Side-chain swaps in a minibinder against GrpE

The starting design is an 89-residue minibinder whose two helices lie against a largely helical surface of its target, the protein GrpE from Candidatus Gottesmanbacteria.

Target: MKIRRGKIEAISDKDKLDSYKKEIEEWKSKYLRALADYQNLERRNREIAVLNKKSAARDFVLKLLPVIDDLIYAQKEIKNPGLQLIIDKLDAVLKSEDVQRVDCLGRKFTPSMMECVGIKEGEKEGLVVSQVRPAYLASGEVLQTSQVIVGQEKTEKSEADLEIN

Starting design: MKLLEKIIKNLLDLLAELFELLEDIRRESKEESKRSSDESDDSDFDDLFDAYDYFFSFLLRIARELAAILAILLAILAAERREKRRKRS

Predicted starting complex, target first:
């Protein structure tokens, strides 16, 4: 049990860091064991099991995407070379699975690749004016849609012009 | 630095999930090895094992990269904490 208010934050932060270090060391040990098991993997299985394993790899990549997005956001604020190295490493993992990030900002709204989660009046009609998250493609197919805010023009002048003409 | 702590926590959760997948593959591979005493279709097994090796090695590569990333994030967080202490003193 820790001491009162004045030191709780510093001790709590140290305890968090120590807890993370311990957990990472445990995973490093597990990694070394898994690496040894890799050489002993049996070469027998059914075709259906192979397809399920490939699907599981893609499912795991999907779980990486929010972490990558958070890292990119953090780097815009922090601007640390170590963070850029991490982003580059994760981008290399995505590339090894033929996964590409697509920035939809300024593009025409395309329902096959984008999910509209909001409208902003006073902007160009049908264009993406803000992007909540990017789209990701895998081998040319949509792996994860972008979430975007689409522009909507507010004008009554067009109808009046048509009536005159 | 709350965002960096969130990222570390999420990566640790992903590592846990990744090693459960690796254990499932190891266990499943063991079970299939015991069944293969009825081997009559070696060419199909070769394709299966090639995909198994790809999946396992992919997950191992990701585990190595995530562990390295976590070490870098911890170093960044430790440096930030050290700077805060110096300013308090």
């Amino acid at each position: 049990m820790k001491i009162r208010r004045g030191k709780i934050e510093a001790i709590s932060d140290k305890d968090k860091l120590d807890s993370y270090k311990k957990e990472i060391e445990e995973w490093k040990s597990k990694y070394l064991r898994a690496l040894a098991d890799y050489q002993n993997l049996e070469r027998r299985n059914r075709e259906i099991a192979v397809l399920n394993k490939k699907s599981a790899a893609r499912d795991f990549v999907l779980k990486l995407l929010p972490v990558i997005d958070d890292l990119i956001y953090a780097q815009k604020e922090i601007k640390n070379p170590g963070l850029q190295l991490i982003i580059d490493k994760l981008d290399a993992v995505l590339k090894s699975e033929d996964v590409q990030r697509v920035d939809c900002l300024g593009r025409k709204f395309t329902p096959s690749m984008m999910e509209c989660v909001g409208i902003k009046e006073g902007e160009k009609e049908g264009l993406v004016v803000s992007q909540v998250r990017p789209a990701y493609l895998a081998s040319g197919e949509v792996l994860q849609t972008s979430q975007v805010i689409v522009g909507q023009e507010k004008t009554e002048k067009s109808e009046a012009d048509l009536e005159i003409n | 630095m709350k965002l960096l702590e969130k990222i570390i926590k999420n990566l640790l959760d992903l590592l846990a999930e990744l090693f459960e997948l690796l254990e499932d593959i190891r266990r499943e591979s063991k079970e299939e090895s015991k069944r293969s005493s009825d081997e009559s279709d070696d060419s199909d097994f070769d394709d299966l094992f090639d995909a198994y090796d790809y999946f396992f090695s992919f997950l191992l590569r990701i585990a190595r990269e995530l562990a390295a990333i976590l070490a870098i994030l911890l170093a960044i967080l430790a440096a930030e904490r050290r700077e805060k202490r110096r300013k308090r003193s």

The binder's first helix meets target Phe60, Val67 and Asp70, while its second runs past target Val50, Ala57, Ile86 and Glu97. The starting model also has contacts with an earlier stretch of GrpE, including Tyr20, Trp27 and Tyr31. All structures and binding changes here come from computation, and none was checked by measurement.

Each round makes one or more swaps in the incumbent, the best binder so far. They carry forward only if the variant replaces it.

What does F45Y, in the second helix, do to binding?

Result: The predicted effect is neutral, and the starting design remains the incumbent. Neither ring keeps a steady hold on GrpE, so the added hydroxyl has no evident partner. A salt bridge appears between binder Arg61 and target Glu97, without a net benefit.

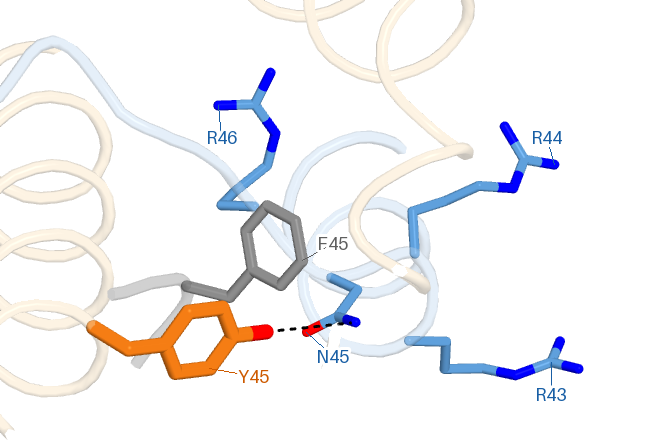
F45Y with target Arg43 to Arg46, showing the old side chain in gray, the new in orange and target residues in blue. Each close-up shows one of several predicted models, with close polar atoms joined by dashes; a bond that most other predictions lack is treated as absent in the text.

How does F45P fare at the same position?

Result: Computed binding stays about level, and the swap is not kept. Proline, like phenylalanine, makes no lasting target contact. It often disrupts helices, but may be tolerated this near the start of one.

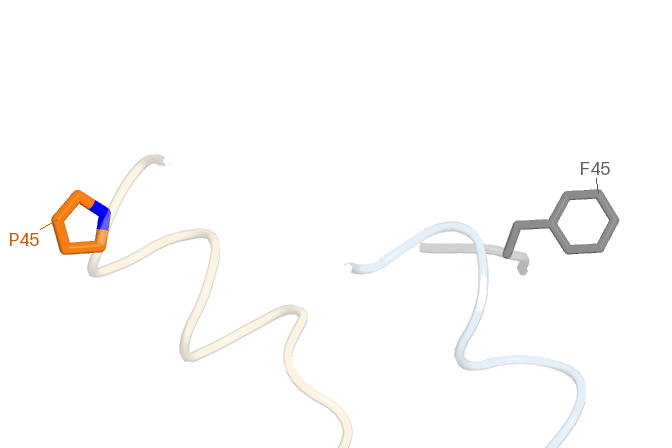
F45P, with the old binder laid onto the new pose and no target residue near enough to draw.

What follows from L14A and S36H in the first helix, with I72M in the second?

Result: The combination is computed to be unfavorable. In the incumbent, Leu14 nestles against target Phe60, Lys63 and Leu64, Ser36 hydrogen-bonds to target Arg44, and Ile72 rests on target Gly82 and Ile86. The variant cannot be placed reliably, so its contacts are unknown. Alanine may leave a hydrophobic gap, but no swap can be singled out.

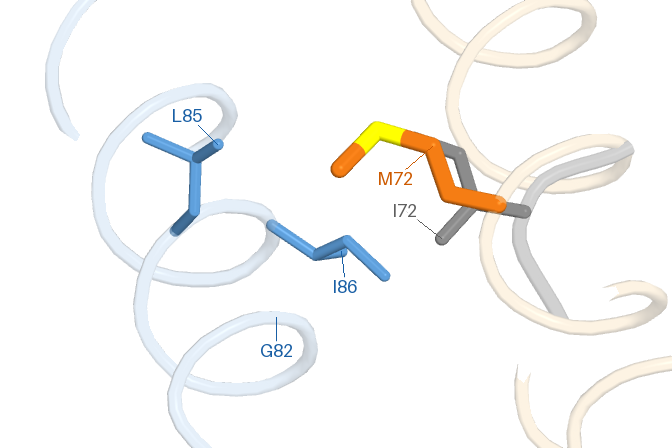
I72M with target Gly82, Leu85 and Ile86.

How does the complex respond to L48I in the second helix?

Result: Predicted stability is essentially unchanged, so the incumbent stays. Binder Leu48 touches target Arg46, Glu47 and Val50, of which isoleucine retains only Arg46. The pose shifts, and binder Phe55 leaves target Ala56. The contacts do not explain why these losses are tolerated.

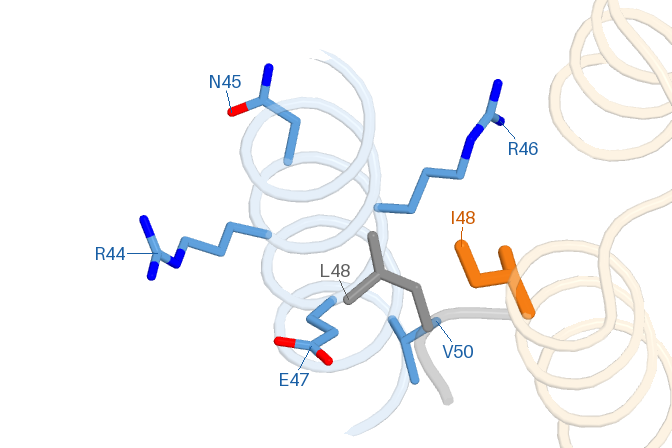
L48I with target Arg46, Glu47, Val50 and their neighbors.

What happens when the second helix takes D47E, I69V and I76V?

Result: Computed binding goes up sharply, and this variant becomes the incumbent. Binder Glu47 grazes target Val50, where aspartate had no steady partner. Binder Val69 keeps target Ile86 and Leu90 but gives up Lys89, and binder Val76 meets target Asn80, Gly82 and Leu83 as isoleucine did.

The binder also shifts, its Arg35 and Arg61 forming salt bridges with target Glu42 and Glu97 respectively, and its Phe58 reaching target Phe60. The smaller valines may let the helix settle better while remaining hydrophobic, though the credit belongs to the set.

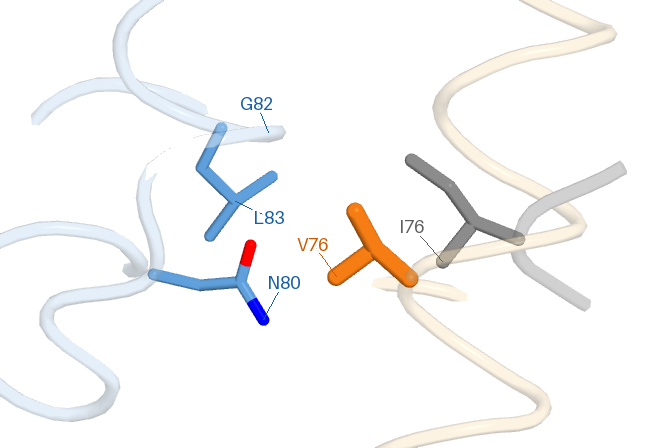
I76V with target Asn80, Gly82 and Leu83.

Where do L18T in the first helix and F55Y and L66D in the second lead?

Result: They are predicted to destabilize the complex greatly. Threonine only brushes target Phe60, on which binder Leu18 rested. Binder Tyr55 keeps target Ala56 and Ala57 but loses Lys53, and the shifted binder drops its salt bridge to target Glu42. Binder position 66 skims target Leu64 and Leu90 in both versions, so aspartate puts a charge in oily surroundings, one plausible part of the cost.

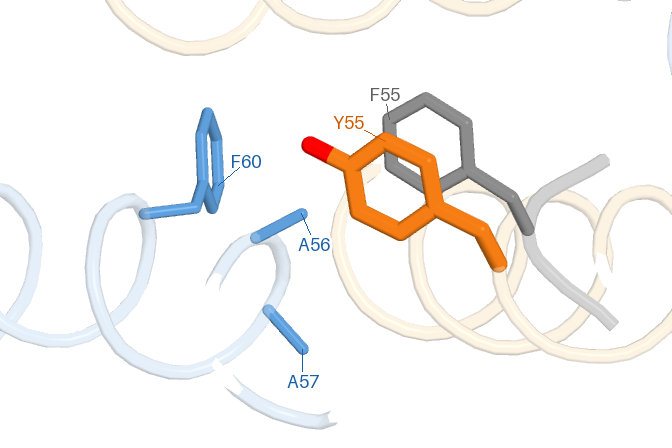
F55Y with target Ala56, Ala57 and Phe60, the old binder laid onto the new pose.

What comes of L3N in the first helix, with Y52H and F58W in the second?

Result: The predicted effect is strongly negative. Asparagine loses the hold of binder Leu3 on target Asp70, Tyr73 and Ala74, and histidine loses that of binder Tyr52 on target Lys53. Binder Trp58 trades target Phe60 for Val61 and hydrogen-bonds to target Glu97. The pose moves, gaining contacts around target Tyr20 and Trp27 but breaking salt bridges to target Lys53 and Glu42. The gains apparently fail to cover the losses.

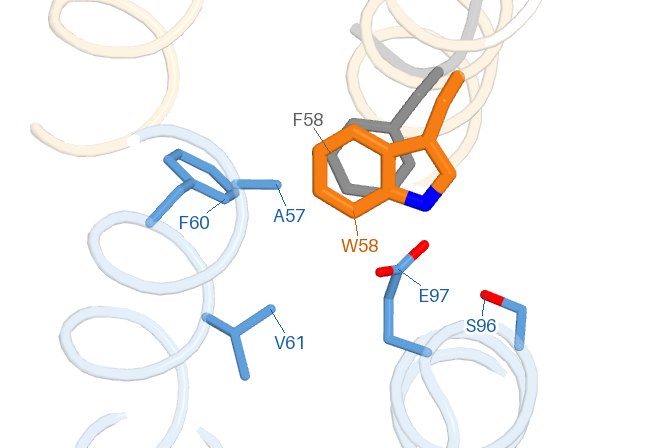
F58W with target Ala57, Phe60, Val61 and Glu97, the old binder overlaid on the new pose.

How about S29A in the first helix, plus Y54A and I72D in the second?

Result: Computed binding goes down steeply, and no dependable pose emerges. Binder Ser29 had no steady partner, but Tyr54 lay against target Ala57 and hydrogen-bonded to target Glu97, a bond alanine's side chain cannot make. Binder Ile72 covered target Gly82, Leu85 and Ile86, a nonpolar patch that probably suits aspartate poorly. Either change could contribute.

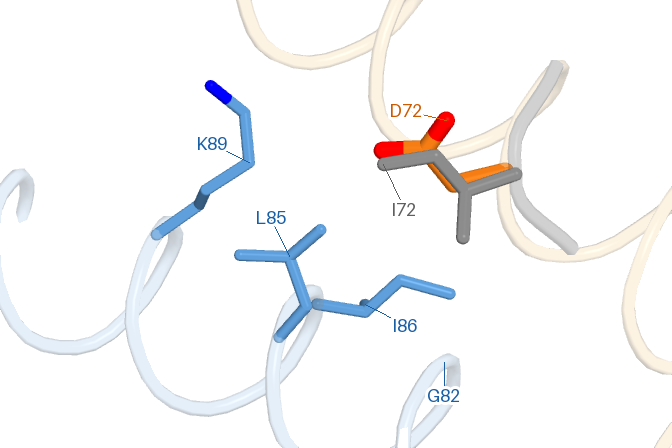
I72D with target Gly82, Leu85, Ile86 and Lys89, the variant laid onto the earlier design's pose.

What is the effect of Y52Q, Y54K and R61N, all in the second helix?

Result: This trio is computed to be highly unfavorable. Glutamine keeps only a trace of binder Tyr52's contact with target Lys53, and lysine loses binder Tyr54's contacts with target Ala57 and Glu97. Binder Arg61 bonded to target Ser96 and Glu97, whereas asparagine merely grazes target Val93. The pose shifts too. Removing aromatic surface and partners of target Glu97 together is a likely cause.

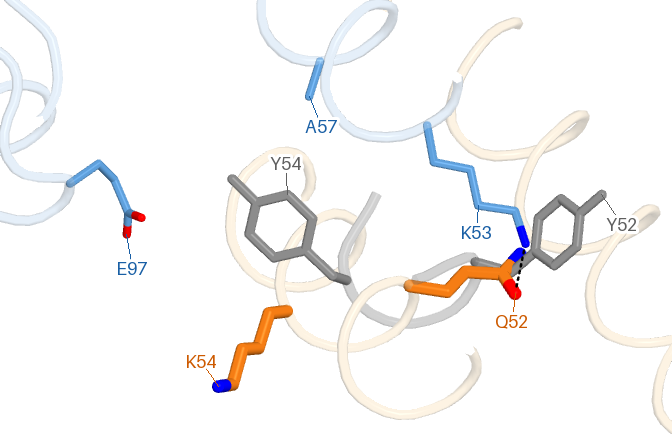
Y52Q and Y54K with target Lys53, Ala57 and Glu97.

How do the second-helix swaps F45D, F55V and I72L turn out?

Result: A large destabilization is predicted, with the variant's placement uncertain. In this incumbent, Phe45 leans on target Arg46, Phe55 spans target Lys53, Ala56 and Ala57, and Ile72 sits by target Ile86. Valine may be too short to replace the Phe55 ring, but the other swaps also alter contacting residues, so the cause is unresolved.

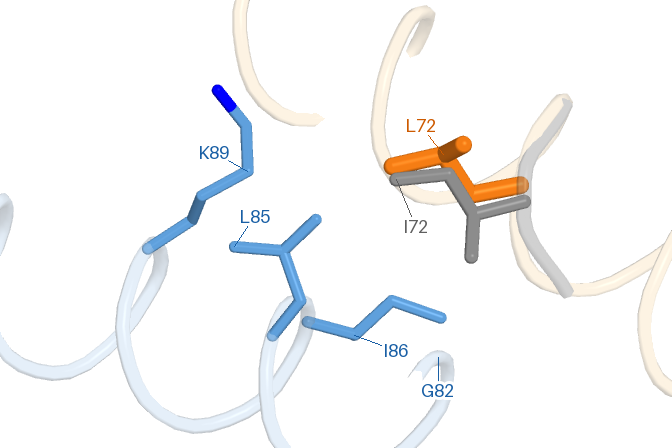
I72L with target Gly82, Leu85, Ile86 and Lys89.

What does L3Y do on its own, near the start of the first helix?

Result: Computed binding drops a long way. Binder Leu3 fits against target Asp70, Tyr73 and Ala74, while the tyrosine variant yields no trustworthy pose. Together with the contacts lost by asparagine earlier, this suggests a site suited to a medium-sized aliphatic side chain, with tyrosine perhaps too bulky.

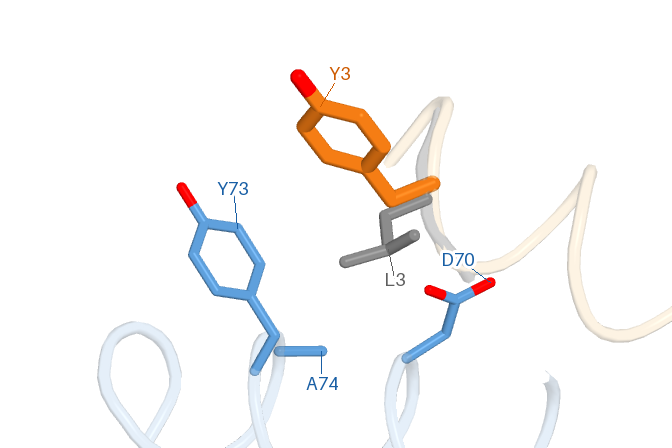
L3Y with target Asp70, Tyr73 and Ala74, the variant overlaid on the earlier design's pose.

What does the first-helix swap E28K bring?

Result: Its predicted effect is heavily negative. Binder Glu28 forms a salt bridge with target Lys53, whereas lysine finds no steady partner, plausibly because like charges repel. The binder moves, picking up target Lys16, Tyr20 and Glu23, but its Ile25 leaves target Lys53 and its Arg35 parts from target Glu42. The original charge pair may help position the whole helix.

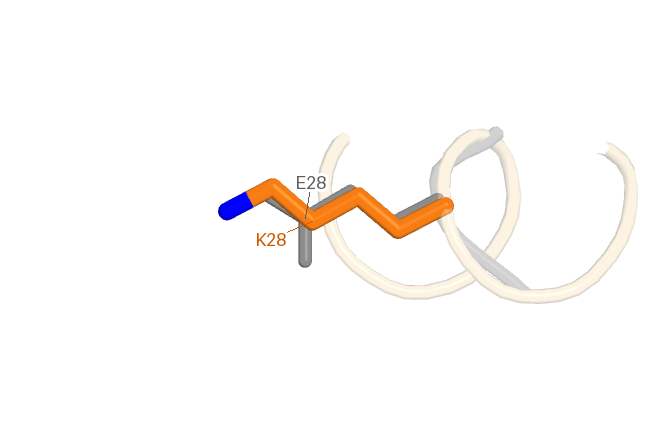
E28K, with the old binder laid onto the new pose and no target residue within drawing range.

How does Y52F, in the second helix, compare with the incumbent?

Result: The swap is predicted to stabilize the complex, and it carries forward. Binder Tyr52 touched target Lys53, and phenylalanine keeps that contact while adding target Ala49. Without its hydroxyl, the ring may better suit the alanine methyl and the hydrocarbon stem of lysine, which also fits the poorer contacts of histidine and glutamine here. Elsewhere, binder Asn10 and Leu14 gain target Val67, while binder Leu4 releases target Ile78 and Leu83.

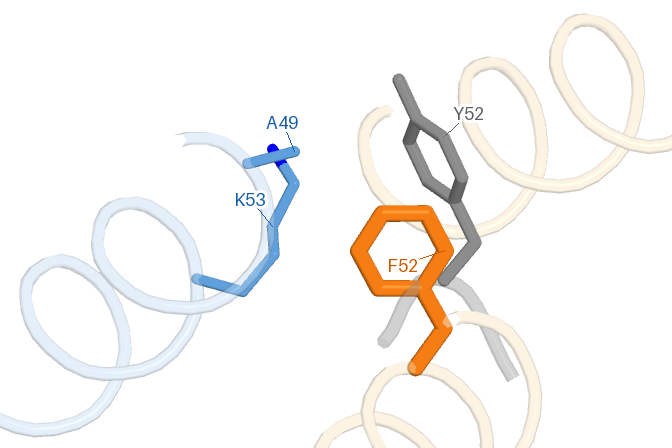
Y52F with target Ala49 and Lys53.

What changes with E65L, farther along the second helix?

Result: Computed binding hardly moves, and the incumbent keeps Glu65. Both side chains lie against target Lys89 and Leu90. Leucine adds target Ile86, but binder Leu59 loses target Ala57. An extra hydrophobic contact need not improve the whole interface.

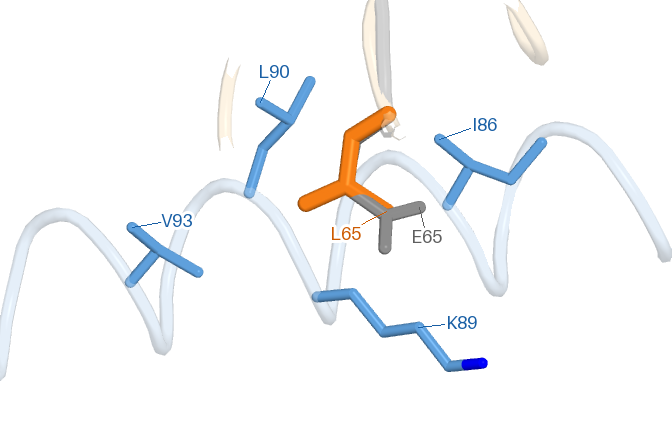
E65L with target Ile86, Lys89, Leu90 and Val93.

What happens with S40A in the connecting loop, plus F49L and I72D in the second helix?

Result: The set is computed to be very unfavorable. Binder positions 40 and 49 have no steady target contact before or after. Binder Asp72 keeps target Ile86 and gains a salt bridge to target Lys89, but loses isoleucine's contacts with target Gly82 and Leu83. The charge pair may not repay the lost nonpolar packing, although contacts change elsewhere too and I72D is never tested alone.

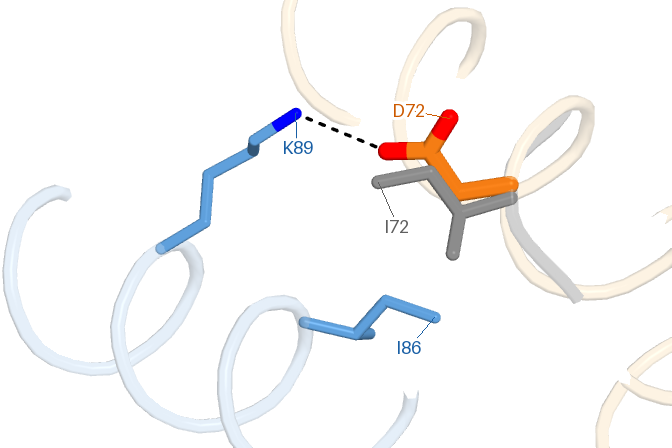
I72D with target Ile86 and Lys89, the old binder laid onto the new pose.

The best design overall carries D47E, Y52F, I69V and I76V, and is predicted to bind far better than the start. Its confidently modelled interface lies between target Glu42 and Glu97.

Final design: MKLLEKIIKNLLDLLAELFELLEDIRRESKEESKRSSDESDDSDFDELFDAFDYFFSFLLRIARELAAVLAILLAVLAAERREKRRKRS

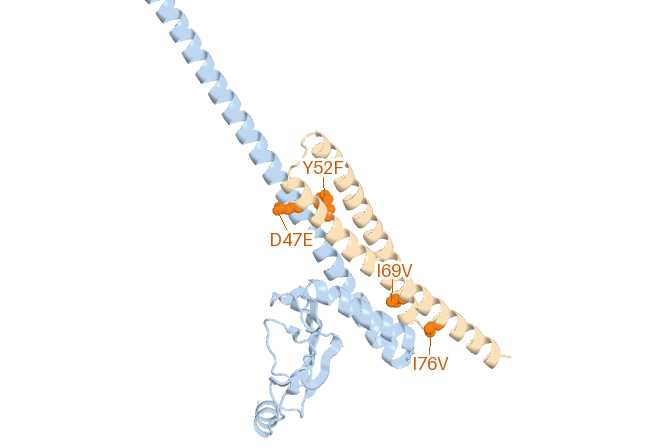
The final complex, with the target in pale blue, the binder in pale orange and side chains that differ from the start as orange spheres.

Against GrpE, the predictions favor a hydrophobic face edged with complementary charges. On the binder's first helix, single swaps support Leu3 beside target Tyr73 and Ala74, and an acidic residue at position 28 opposite target Lys53. The models also place binder Leu14 and Leu18 on target Phe60, and binder Arg35 against target Glu42.

On the second helix, the clearest preference is for phenylalanine at position 52, beside target Ala49 and Lys53. Grouped swaps more tentatively favor binder Phe55 and Phe58 for aromatic packing, Tyr54 and Arg61 near target Glu97, and aliphatic Leu66, Val69, Ile72 and Val76 along the nonpolar surface around target Leu83, Ile86 and Leu90. Binder positions 45, 48 and 65 tolerate the single swaps tried.

The predictions argue against tyrosine at binder position 3, lysine at 28 and, less certainly, aspartate at 66 or 72 or polar replacements for the ring at 52.